Substitutions in a nanobody designed against a Flavobacteriales DUF4468 protein

Target, a DUF4468 domain-containing protein from Flavobacteriales: MQFSLKFLFFFLFAIVKSQNIDSLANIPSELKESEIRIYKDRGITNSGFVFRIYKEDKIWKAELIQWFLPKEISRDEFEWIKPKQTLLKSEKSLEEIFANFEARNIKFLPKEETFKYKKSKKKVEYDEDEKAFLMTTLLMTVVDGTGYSVKYQSGKQQNEFNYNNPESYLKEYPNINELNDFVDILKYIRKEFNIEF

Starting binder, a 122-residue nanobody: QVQLVESGGGLVQAGASLRLSCAASGSFDGIFILGVGWYRQAPGKQRELVAAINEQNDNTNYADSVKGRFTISRDRAKNMVYLQMNSLKPEDTAVYYCNFKIFSNGRFYSSWGQGTQVTVSS

Computed backbone of the complex, before any changes:
């Protein structure tokens, strides 16, 4: 039996701009000693969102920020669009909510490439041209979906990762633990703060 | 920071062509490039836009005086910006500057090269 891998690739058209988003959102580039940032980008749109929960001067805060791409106002001249900031409140203390993000594994979730192999289906078929049984690997691709970037800091502990279309992939591959953990975090945000995120 | 180096200038006769090149190098960390382009400055005059590309949508802008004669292009893989200048006129004589419009740390700023001289004799 001979193994041959055939890949069917579709290009992702989403652009991830997380490194520059902090300036557009008017937030510091460095995280606070205790902070989680979750950046949501809907592909080719002119705006996106940042969710923040952090401690500043002994006070916990949570916010949702809508940022905008700069507007071209004349030939090769640009204007920054002021982001829309919403302070978030919950019936629970924000310190408890931060701990609940940690309990949902945000501290240790890996980079997407470490489990990318779980986003495939393998099939063994007889190939008439090769006169042999070959293993084929099929990859799912999502176009114009939603990307998330995460930055986490608590004291000296840090984490950073990016997951593209996590809910779409989890629907197709429900046993990927990393996606279950991350989607659980998204559901927690939506429920605790009563927001669409 | 981003450094820009222009090349391809020189002395030519009216009606000739030149191709300017701009090589971008250095650190691109933490910056958002909004526009890339060419500006020019003749002696005693203000620096003016010649051609630019909006990096968000690839739309091009040209000064009216160069439309149909000049073409801007971009090679993102090589970090190069080009200006093809055809049907050159004496009034095109200037120092030509490569420019990147950058947004970083809540501020707009430009990165400029040192310029390349283009001289068109009648």
């Amino acid at each position: 039996m001979q193994f041959s891998l055939k890949f069917l690739f579709f290009f992702l058209f989403a652009i991830v701009k997380s490194q520059n988003i902090d300036s557009l959102a008017n937030i510091p580039s460095e995280l606070k000693e205790s902070e989680i940032r979750i950046y949501k980008d809907r592909g080719i749109t002119n705006s996106g969102f940042v969710f923040r929960i952090y401690k500043e001067d002994k006070i916990w805060k949570a916010e949702l920020i809508q940022w905008f791409l700069p507007k071209e106002i004349s030939r090769d001249e640009f204007e920054w669009i002021k982001p829309k900031q919403t302070l978030l409140k919950s019936e629970k203390s924000l310190e408890e909510i931060f701990a609940n993000f940690e309990a949902r594994n945000i501290k240790f979730l890996p980079k997407e490439e470490t489990f990318k192999y779980k986003k495939s289906k393998k099939k063994v078929e007889y190939d008439e041209d090769e006169k042999a049984f070959l293993m084929t690997t099929l990859l799912m691709t999502v176009v114009d979906g939603t990307g998330y970037s995460v930055k986490y800091q608590s004291g000296k502990q840090q984490n950073e990762f990016n997951y593209n279309n996590p809910e779409s992939y989890l629907k197709e591959y429900p046993n990927i633990n990393e996606l279950n953990d991350f989607v659980d975090i998204l559901k927690y945000i939506r429920k605790e703060f009563n927001i669409e995120f | 920071q981003v450094q820009l180096v222009e090349s391809g200038g020189g002395l030519v006769q009216a009606g000739a062509s030149l191709r300017l090149s701009c090589a971008a190098s250095g650190s691109f960390d933490g910056i958002f490039i909004l526009g890339v382009g060419w500006y020019r400055q003749a002696p005693g005059k203000q620096r003016e836009l010649v051609a630019a590309i909006n990096e968000q949508n690839d739309n091009t802008n040209y000064a009216d005086s160069v439309k149909g004669r000049f073409t801007i292009s971009r090679d993102r893989a090589k970090n190069m910006v080009y200006l093809q200048m055809n049907s050159l006129k004496p009034e095109d004589t200037a120092v030509y500057y490569c420019n990147f419009k950058i947004f970083s740390n809540g501020r707009f700023y430009s990165s400029w090269g040192q310029g390349t001289q283009v001289t068109v004799s009648s």

The site combines a helical stretch of the target around Asn20, Ser23 and Leu24 with strands and loops between Leu69 and Trp80. The binder's CDR1 and CDR3 cover the helix and the hydrophobic Leu69, Pro70, Phe78 and Trp80, while CDR2 and the framework face the charged Glu72, Arg75 and Asp76.

Every structure and outcome here is computed, and nothing has been measured. Numbering is sequential along each chain, with no antibody scheme. Substitutions are always in the binder, and each mutant is made from and compared with the best design so far, called the working design.

The mutant with glycine 30 to serine and lysine 101 to arginine is predicted to engage the target less strongly than the starting design. Gly30 only grazes the target's Asn20, but Lys101 lies against the target's Phe78 and forms a salt bridge with Asp76. Arginine keeps the charge, though its broader tip may fit poorly. The mutant has no reliable pose to check this against.

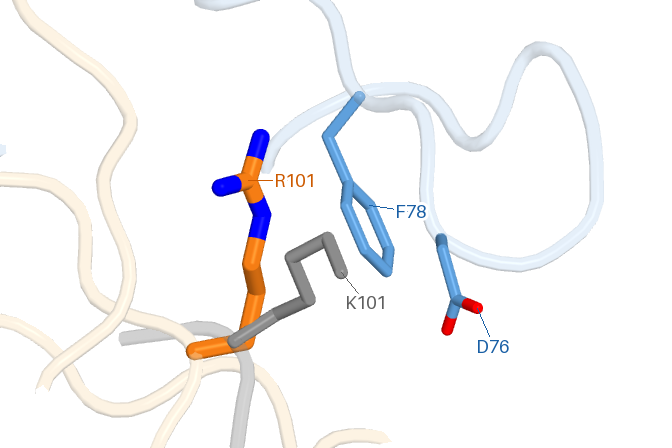
Lysine 101 to arginine beside the target's Asp76 and Phe78, with the old side chain gray, the new one orange and target residues blue. Dashes in these pictures mark polar contacts in a single prediction; a bond that most other predictions lack is treated as absent in the text.

With phenylalanine 32 to threonine, glycine 35 to serine and alanine 52 to lysine in place, predicted engagement is far worse. Phe32 rests on the target's Asn20 and Leu69, while Gly35 and Ala52 sit by its Asp76. Losing the ring or crowding the aspartate with lysine could each explain why no dependable pose emerges.

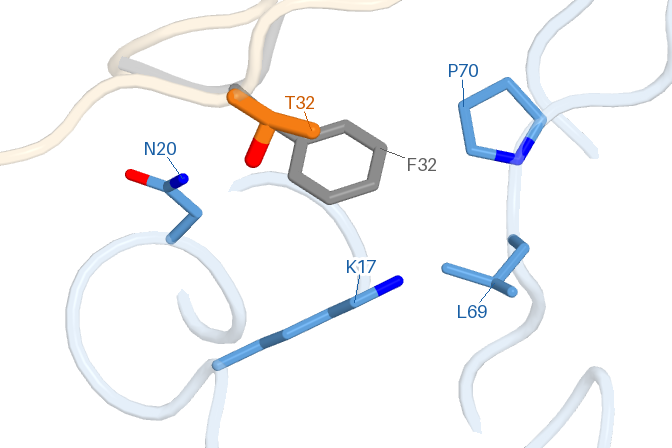
Phenylalanine 32 to threonine, overlaid on the earlier pose, with the target's Lys17, Asn20, Leu69 and Pro70.

Phenylalanine 103 to asparagine sharply decreases predicted affinity. The CDR3 ring nestles against the target's Ser23, Leu24 and Trp80, and a small polar amide probably cannot cover that largely nonpolar surface. The mutant cannot be placed with confidence.

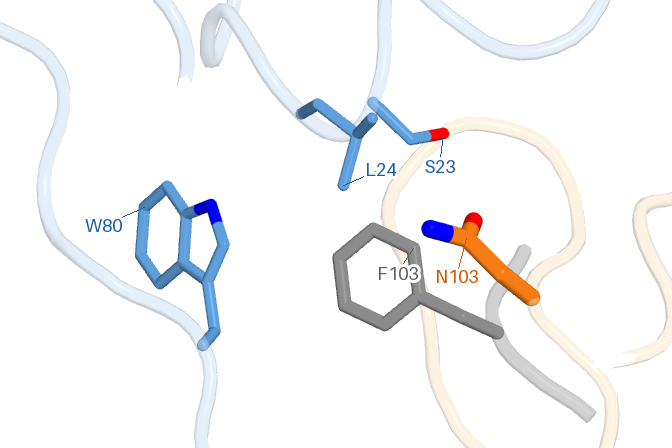
Phenylalanine 103 to asparagine, overlaid on the earlier pose, with the target's Ser23, Leu24 and Trp80.

Glycine 30 to leucine with phenylalanine 108 to methionine gives a binder predicted to be looser than the working design. Phe108 lies across the target's Phe78, Glu79 and Trp80. Flexible methionine may settle there less well, but the pose is uncertain and Leu30 could equally be responsible.

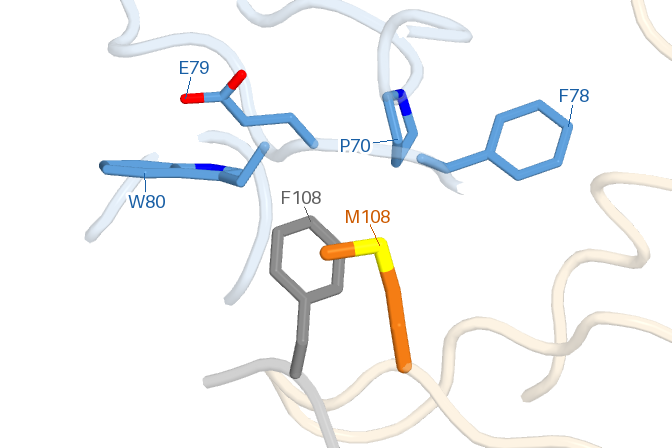
Phenylalanine 108 to methionine beside the target's Pro70, Phe78, Glu79 and Trp80.

The asparagine 99 to leucine mutant engages the target far less strongly in the prediction and has no trustworthy pose. Asn99, at the base of CDR3, only brushes the target's Asp76, so its contacts do not explain the loss. Leucine may disturb the loop or the polar surroundings of that aspartate.

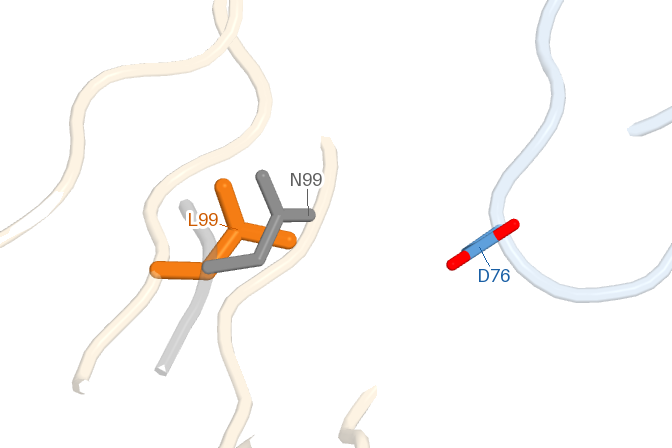
Asparagine 99 to leucine beside the target's Asp76.

With isoleucine 31 to asparagine, asparagine 61 to glutamine and asparagine 105 to glutamine, modelled engagement is much worse. Ile31 hydrogen-bonds through its backbone to the target's Asn20, and Asn105 skims Ser23. Asn61 hydrogen-bonds to the target's Glu72 and leans on Arg75, an arrangement a longer amide might upset. No clear pose separates these effects.

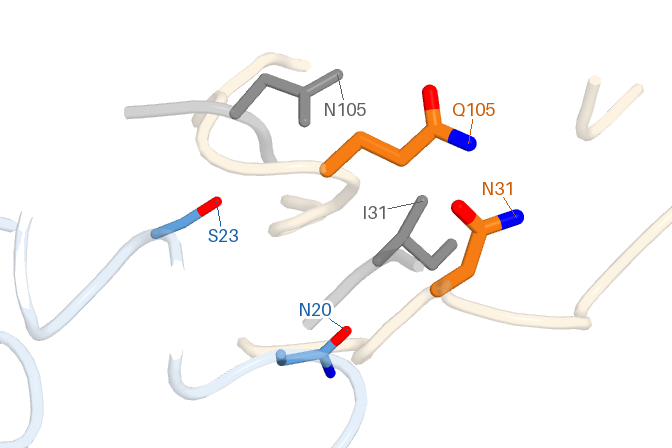
Isoleucine 31 to asparagine and asparagine 105 to glutamine, overlaid on the earlier pose, with the target's Asn20 and Ser23.

Combining alanine 52 to arginine, asparagine 105 to threonine and phenylalanine 108 to histidine lowers predicted affinity greatly and leaves the pose unresolved. Arginine may be too bulky where Ala52 meets the target's Asp76, despite the complementary charge. Histidine also brings polarity to the patch around the target's Phe78 and Trp80.

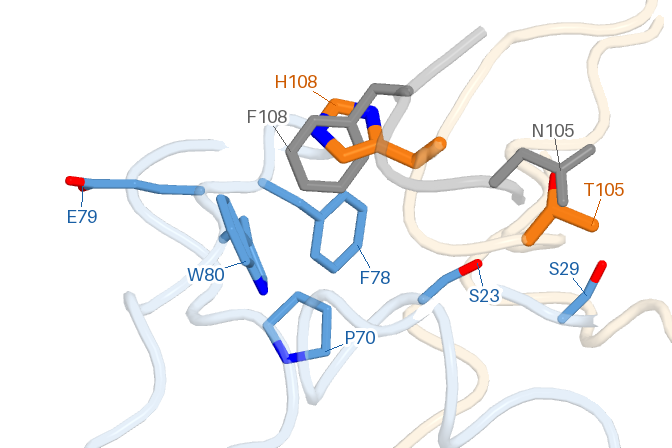
Phenylalanine 108 to histidine and asparagine 105 to threonine, overlaid on the earlier pose, with the target's Ser23, Ser29, Pro70 and Phe78 to Trp80.

Phenylalanine 108 to isoleucine gives a binder predicted to be tighter. Ile108 meets the same target residues as the ring did, Phe78, Glu79 and Trp80, so the gain presumably comes from the fit of a compact, branched hydrophobe. This mutant becomes the working design.

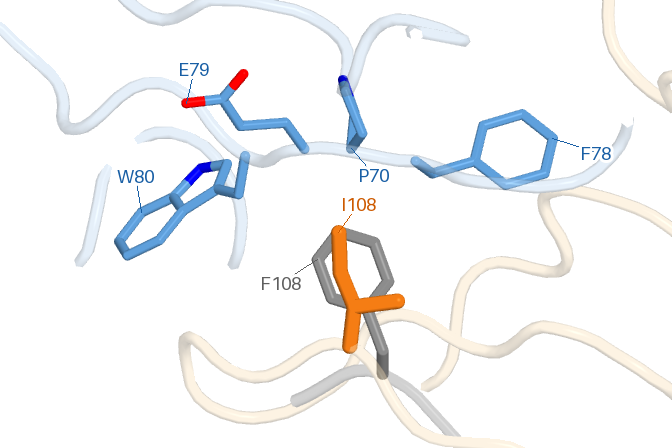
Phenylalanine 108 to isoleucine beside the target's Pro70, Phe78, Glu79 and Trp80.

The mutant with phenylalanine 103 to serine and isoleucine 108 to histidine is expected to engage the target less strongly than the working design. Both hydrophobic side chains facing the target's Trp80 are gone, and the binder adopts a different pose. Ser103 hydrogen-bonds to the target's Glu125, and His108 to Glu125, Asp127 and Thr136. These bonds apparently do not make up for the original packing.

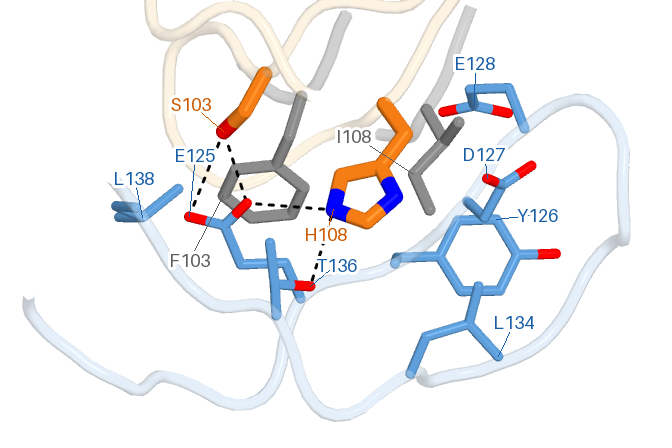
Isoleucine 108 to histidine and phenylalanine 103 to serine, with the old binder overlaid on the new pose, near the target's Glu125 to Glu128, Leu134, Thr136 and Leu138.

With leucine 34 to phenylalanine, phenylalanine 103 to leucine and glycine 106 to aspartate, predicted engagement is far worse, and no firm pose is found. Leu34 fits against the target's Pro70 and Phe78, where a ring may be too large. Leu103 would offer less surface than phenylalanine, and Asp106 would put a charge near the target's Trp80. Any of these could contribute.

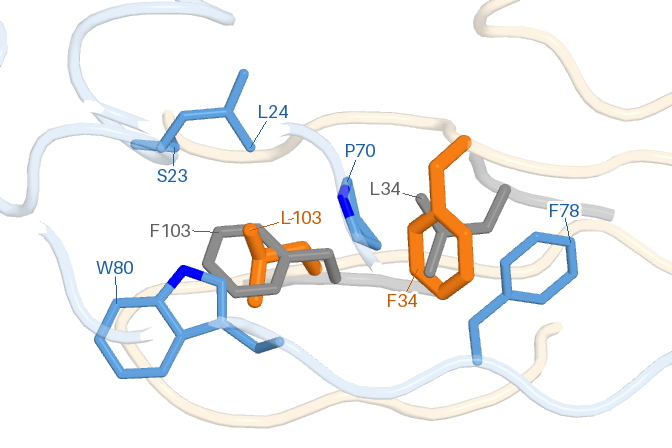
Phenylalanine 103 to leucine and leucine 34 to phenylalanine beside the target's Ser23, Leu24, Pro70, Phe78 and Trp80.

Glycine 106 to serine roughly maintains predicted affinity. Glycine hardly reaches the target's Trp80, whereas serine lies against it and hydrogen-bonds to Asn26. An exposed hydrogen bond may gain little over bonding to water, and the working design keeps Gly106.

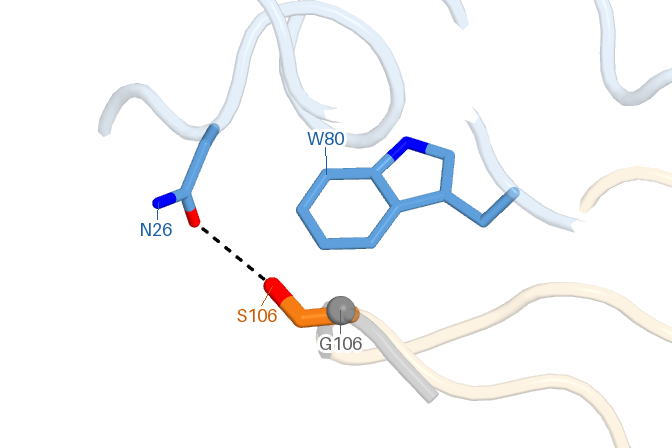
Glycine 106 to serine beside the target's Asn26 and Trp80.

Phenylalanine 103 to tyrosine gives a binder predicted to be far looser, without a credible pose. Phe103 is flanked by the target's Ser23, Leu24, Pro70 and Trp80. Tyrosine adds only a hydroxyl, which suggests that the tip of the ring has no room or no partner for one.

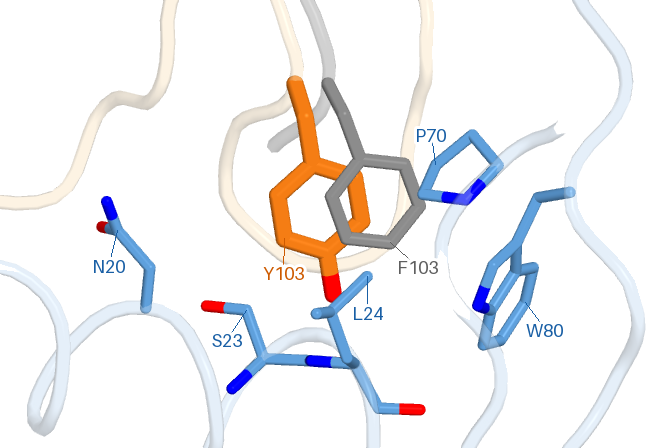
Phenylalanine 103 to tyrosine, overlaid on the earlier pose, with the target's Asn20, Ser23, Leu24, Pro70 and Trp80.

The mutant with asparagine 54 to phenylalanine and asparagine 61 to glutamine is modelled to engage the target much less strongly. Both CDR2 asparagines hydrogen-bond to the target's Glu72. Phenylalanine cannot do so and glutamine has a different reach, so the carboxylate may lose its partners, although the pose is too uncertain to tell.

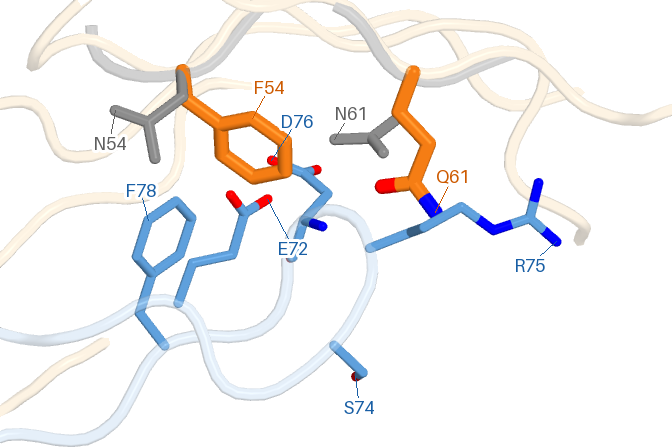
Asparagine 54 to phenylalanine and asparagine 61 to glutamine, overlaid on the earlier pose, with the target's Glu72, Ser74, Arg75, Asp76 and Phe78.

With glycine 35 to aspartate, asparagine 61 to glycine and phenylalanine 103 to tyrosine, predicted engagement is far worse and the binder's placement is unclear. Tyr103 causes a large loss by itself, so the other two cannot be judged. Still, Asp35 would bring a like charge near the target's Asp76, and Gly61 has no side chain for Glu72.

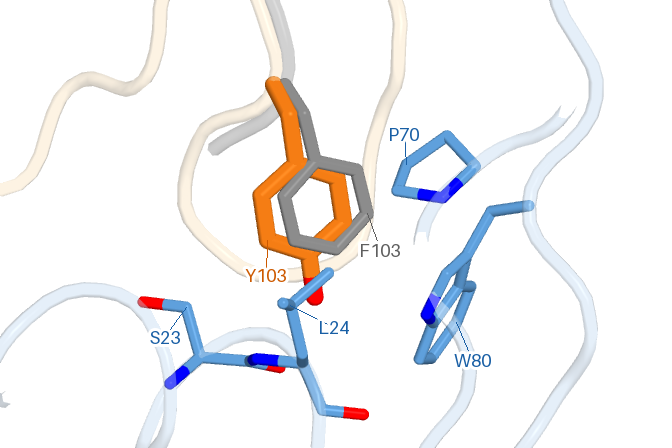
Phenylalanine 103 to tyrosine, overlaid on the earlier pose, with the target's Ser23, Leu24, Pro70 and Trp80.

Glycine 30 to aspartate with arginine 107 to lysine increases predicted affinity. Position 30 moves from grazing the target's Asn20 and Ser23 to grazing Gln19 and Asn20, and neither residue at 107 holds a lasting contact. The contacts do not explain the gain. Both substitutions join the working design.

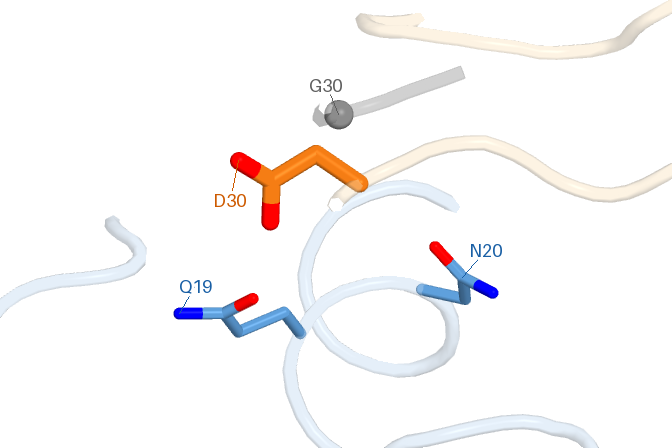
Glycine 30 to aspartate beside the target's Gln19 and Asn20.

Glycine 35 to serine, valine 36 to leucine and asparagine 105 to leucine give a binder predicted to be about on par with the working design. Ser35 gains a hydrogen bond to the target's Asp76 and lies against Phe78, while Leu36 loses valine's faint touch on Asp76. The backbone of Leu105 bonds to the target's Asn20. Serine at 35 thus seems tolerable, at least in this company, but none of the three is carried forward.

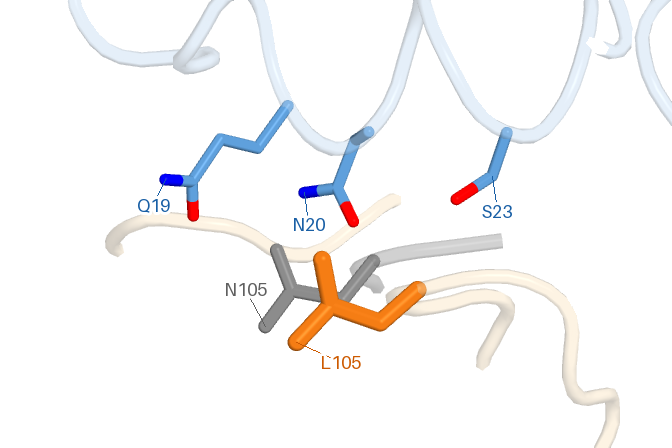
Asparagine 105 to leucine, with the old binder overlaid on the new pose, near the target's Gln19, Asn20 and Ser23.

The mutant with isoleucine 31 to glutamine, asparagine 61 to arginine and phenylalanine 103 to tryptophan is predicted to engage the target more strongly than the working design. Arg61 turns the hydrogen bond with the target's Glu72 into a salt bridge and still rests on Arg75. Trp103 keeps the contacts of phenylalanine, extends to the target's Asn20, and hydrogen-bonds to that residue's backbone and to Ser23. Its ring nitrogen may find a partner that tyrosine's differently placed hydroxyl cannot. Gln31 shifts from the target's Asn20 to light contact with Asp41, Trp67 and Leu69, and the binder's Lys101 gains a bond to the backbone of Asp76. The credit cannot be divided, and all three substitutions are kept.

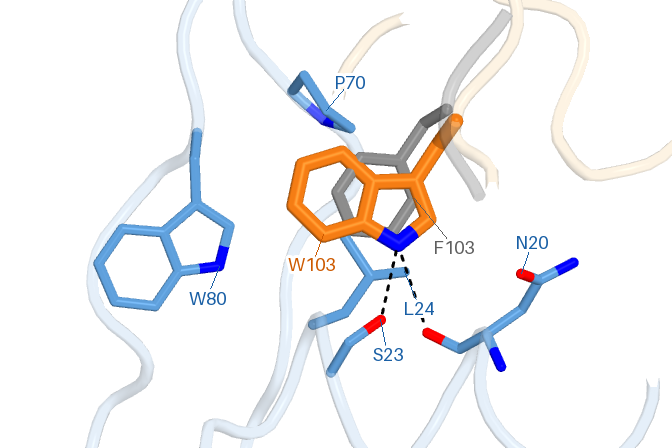
Phenylalanine 103 to tryptophan, with the old binder overlaid on the new pose, near the target's Asn20, Ser23, Leu24, Pro70 and Trp80.

This mutant is the best design overall, carrying Asp30, Gln31, Arg61, Trp103, Lys107 and Ile108. It is predicted to bind far better than the start, with moderate confidence in the modelled interface.

Final binder: QVQLVESGGGLVQAGASLRLSCAASGSFDDQFILGVGWYRQAPGKQRELVAAINEQNDNTRYADSVKGRFTISRDRAKNMVYLQMNSLKPEDTAVYYCNFKIWSNGKIYSSWGQGTQVTVSS

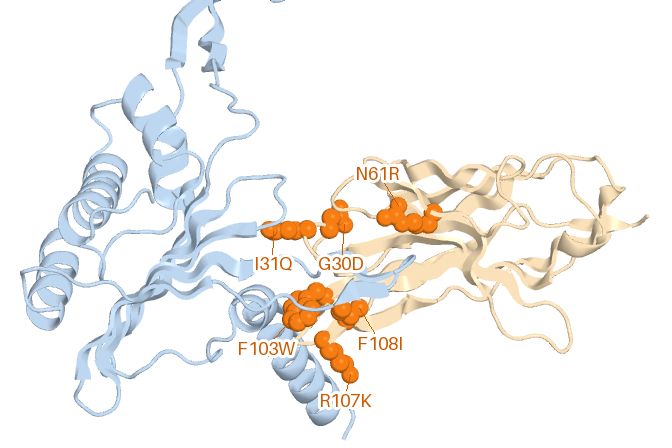
The final complex, with the target pale blue, the binder pale orange and the side chains that differ from the start as orange spheres.

For this target, the predictions favor close hydrophobic packing beside well-paired charges. Binder position 103 suits a large aromatic, phenylalanine or tryptophan, between the target's helix and Trp80. Position 108 suits branched isoleucine against Phe78, with the binder's Phe32 and Leu34 covering Leu69 and Pro70. On the charged side, the favored design offers Asn54 and Arg61 to the target's Glu72, Asp64 to Arg75, and Tyr39 and Lys101 to Asp76, though these are not tested singly. The clearest substitutions to avoid are asparagine or tyrosine at 103 and leucine at 99. Histidine at 108, glutamine at 61 and long basic side chains at 52 also look unfavorable, but appear only in combinations.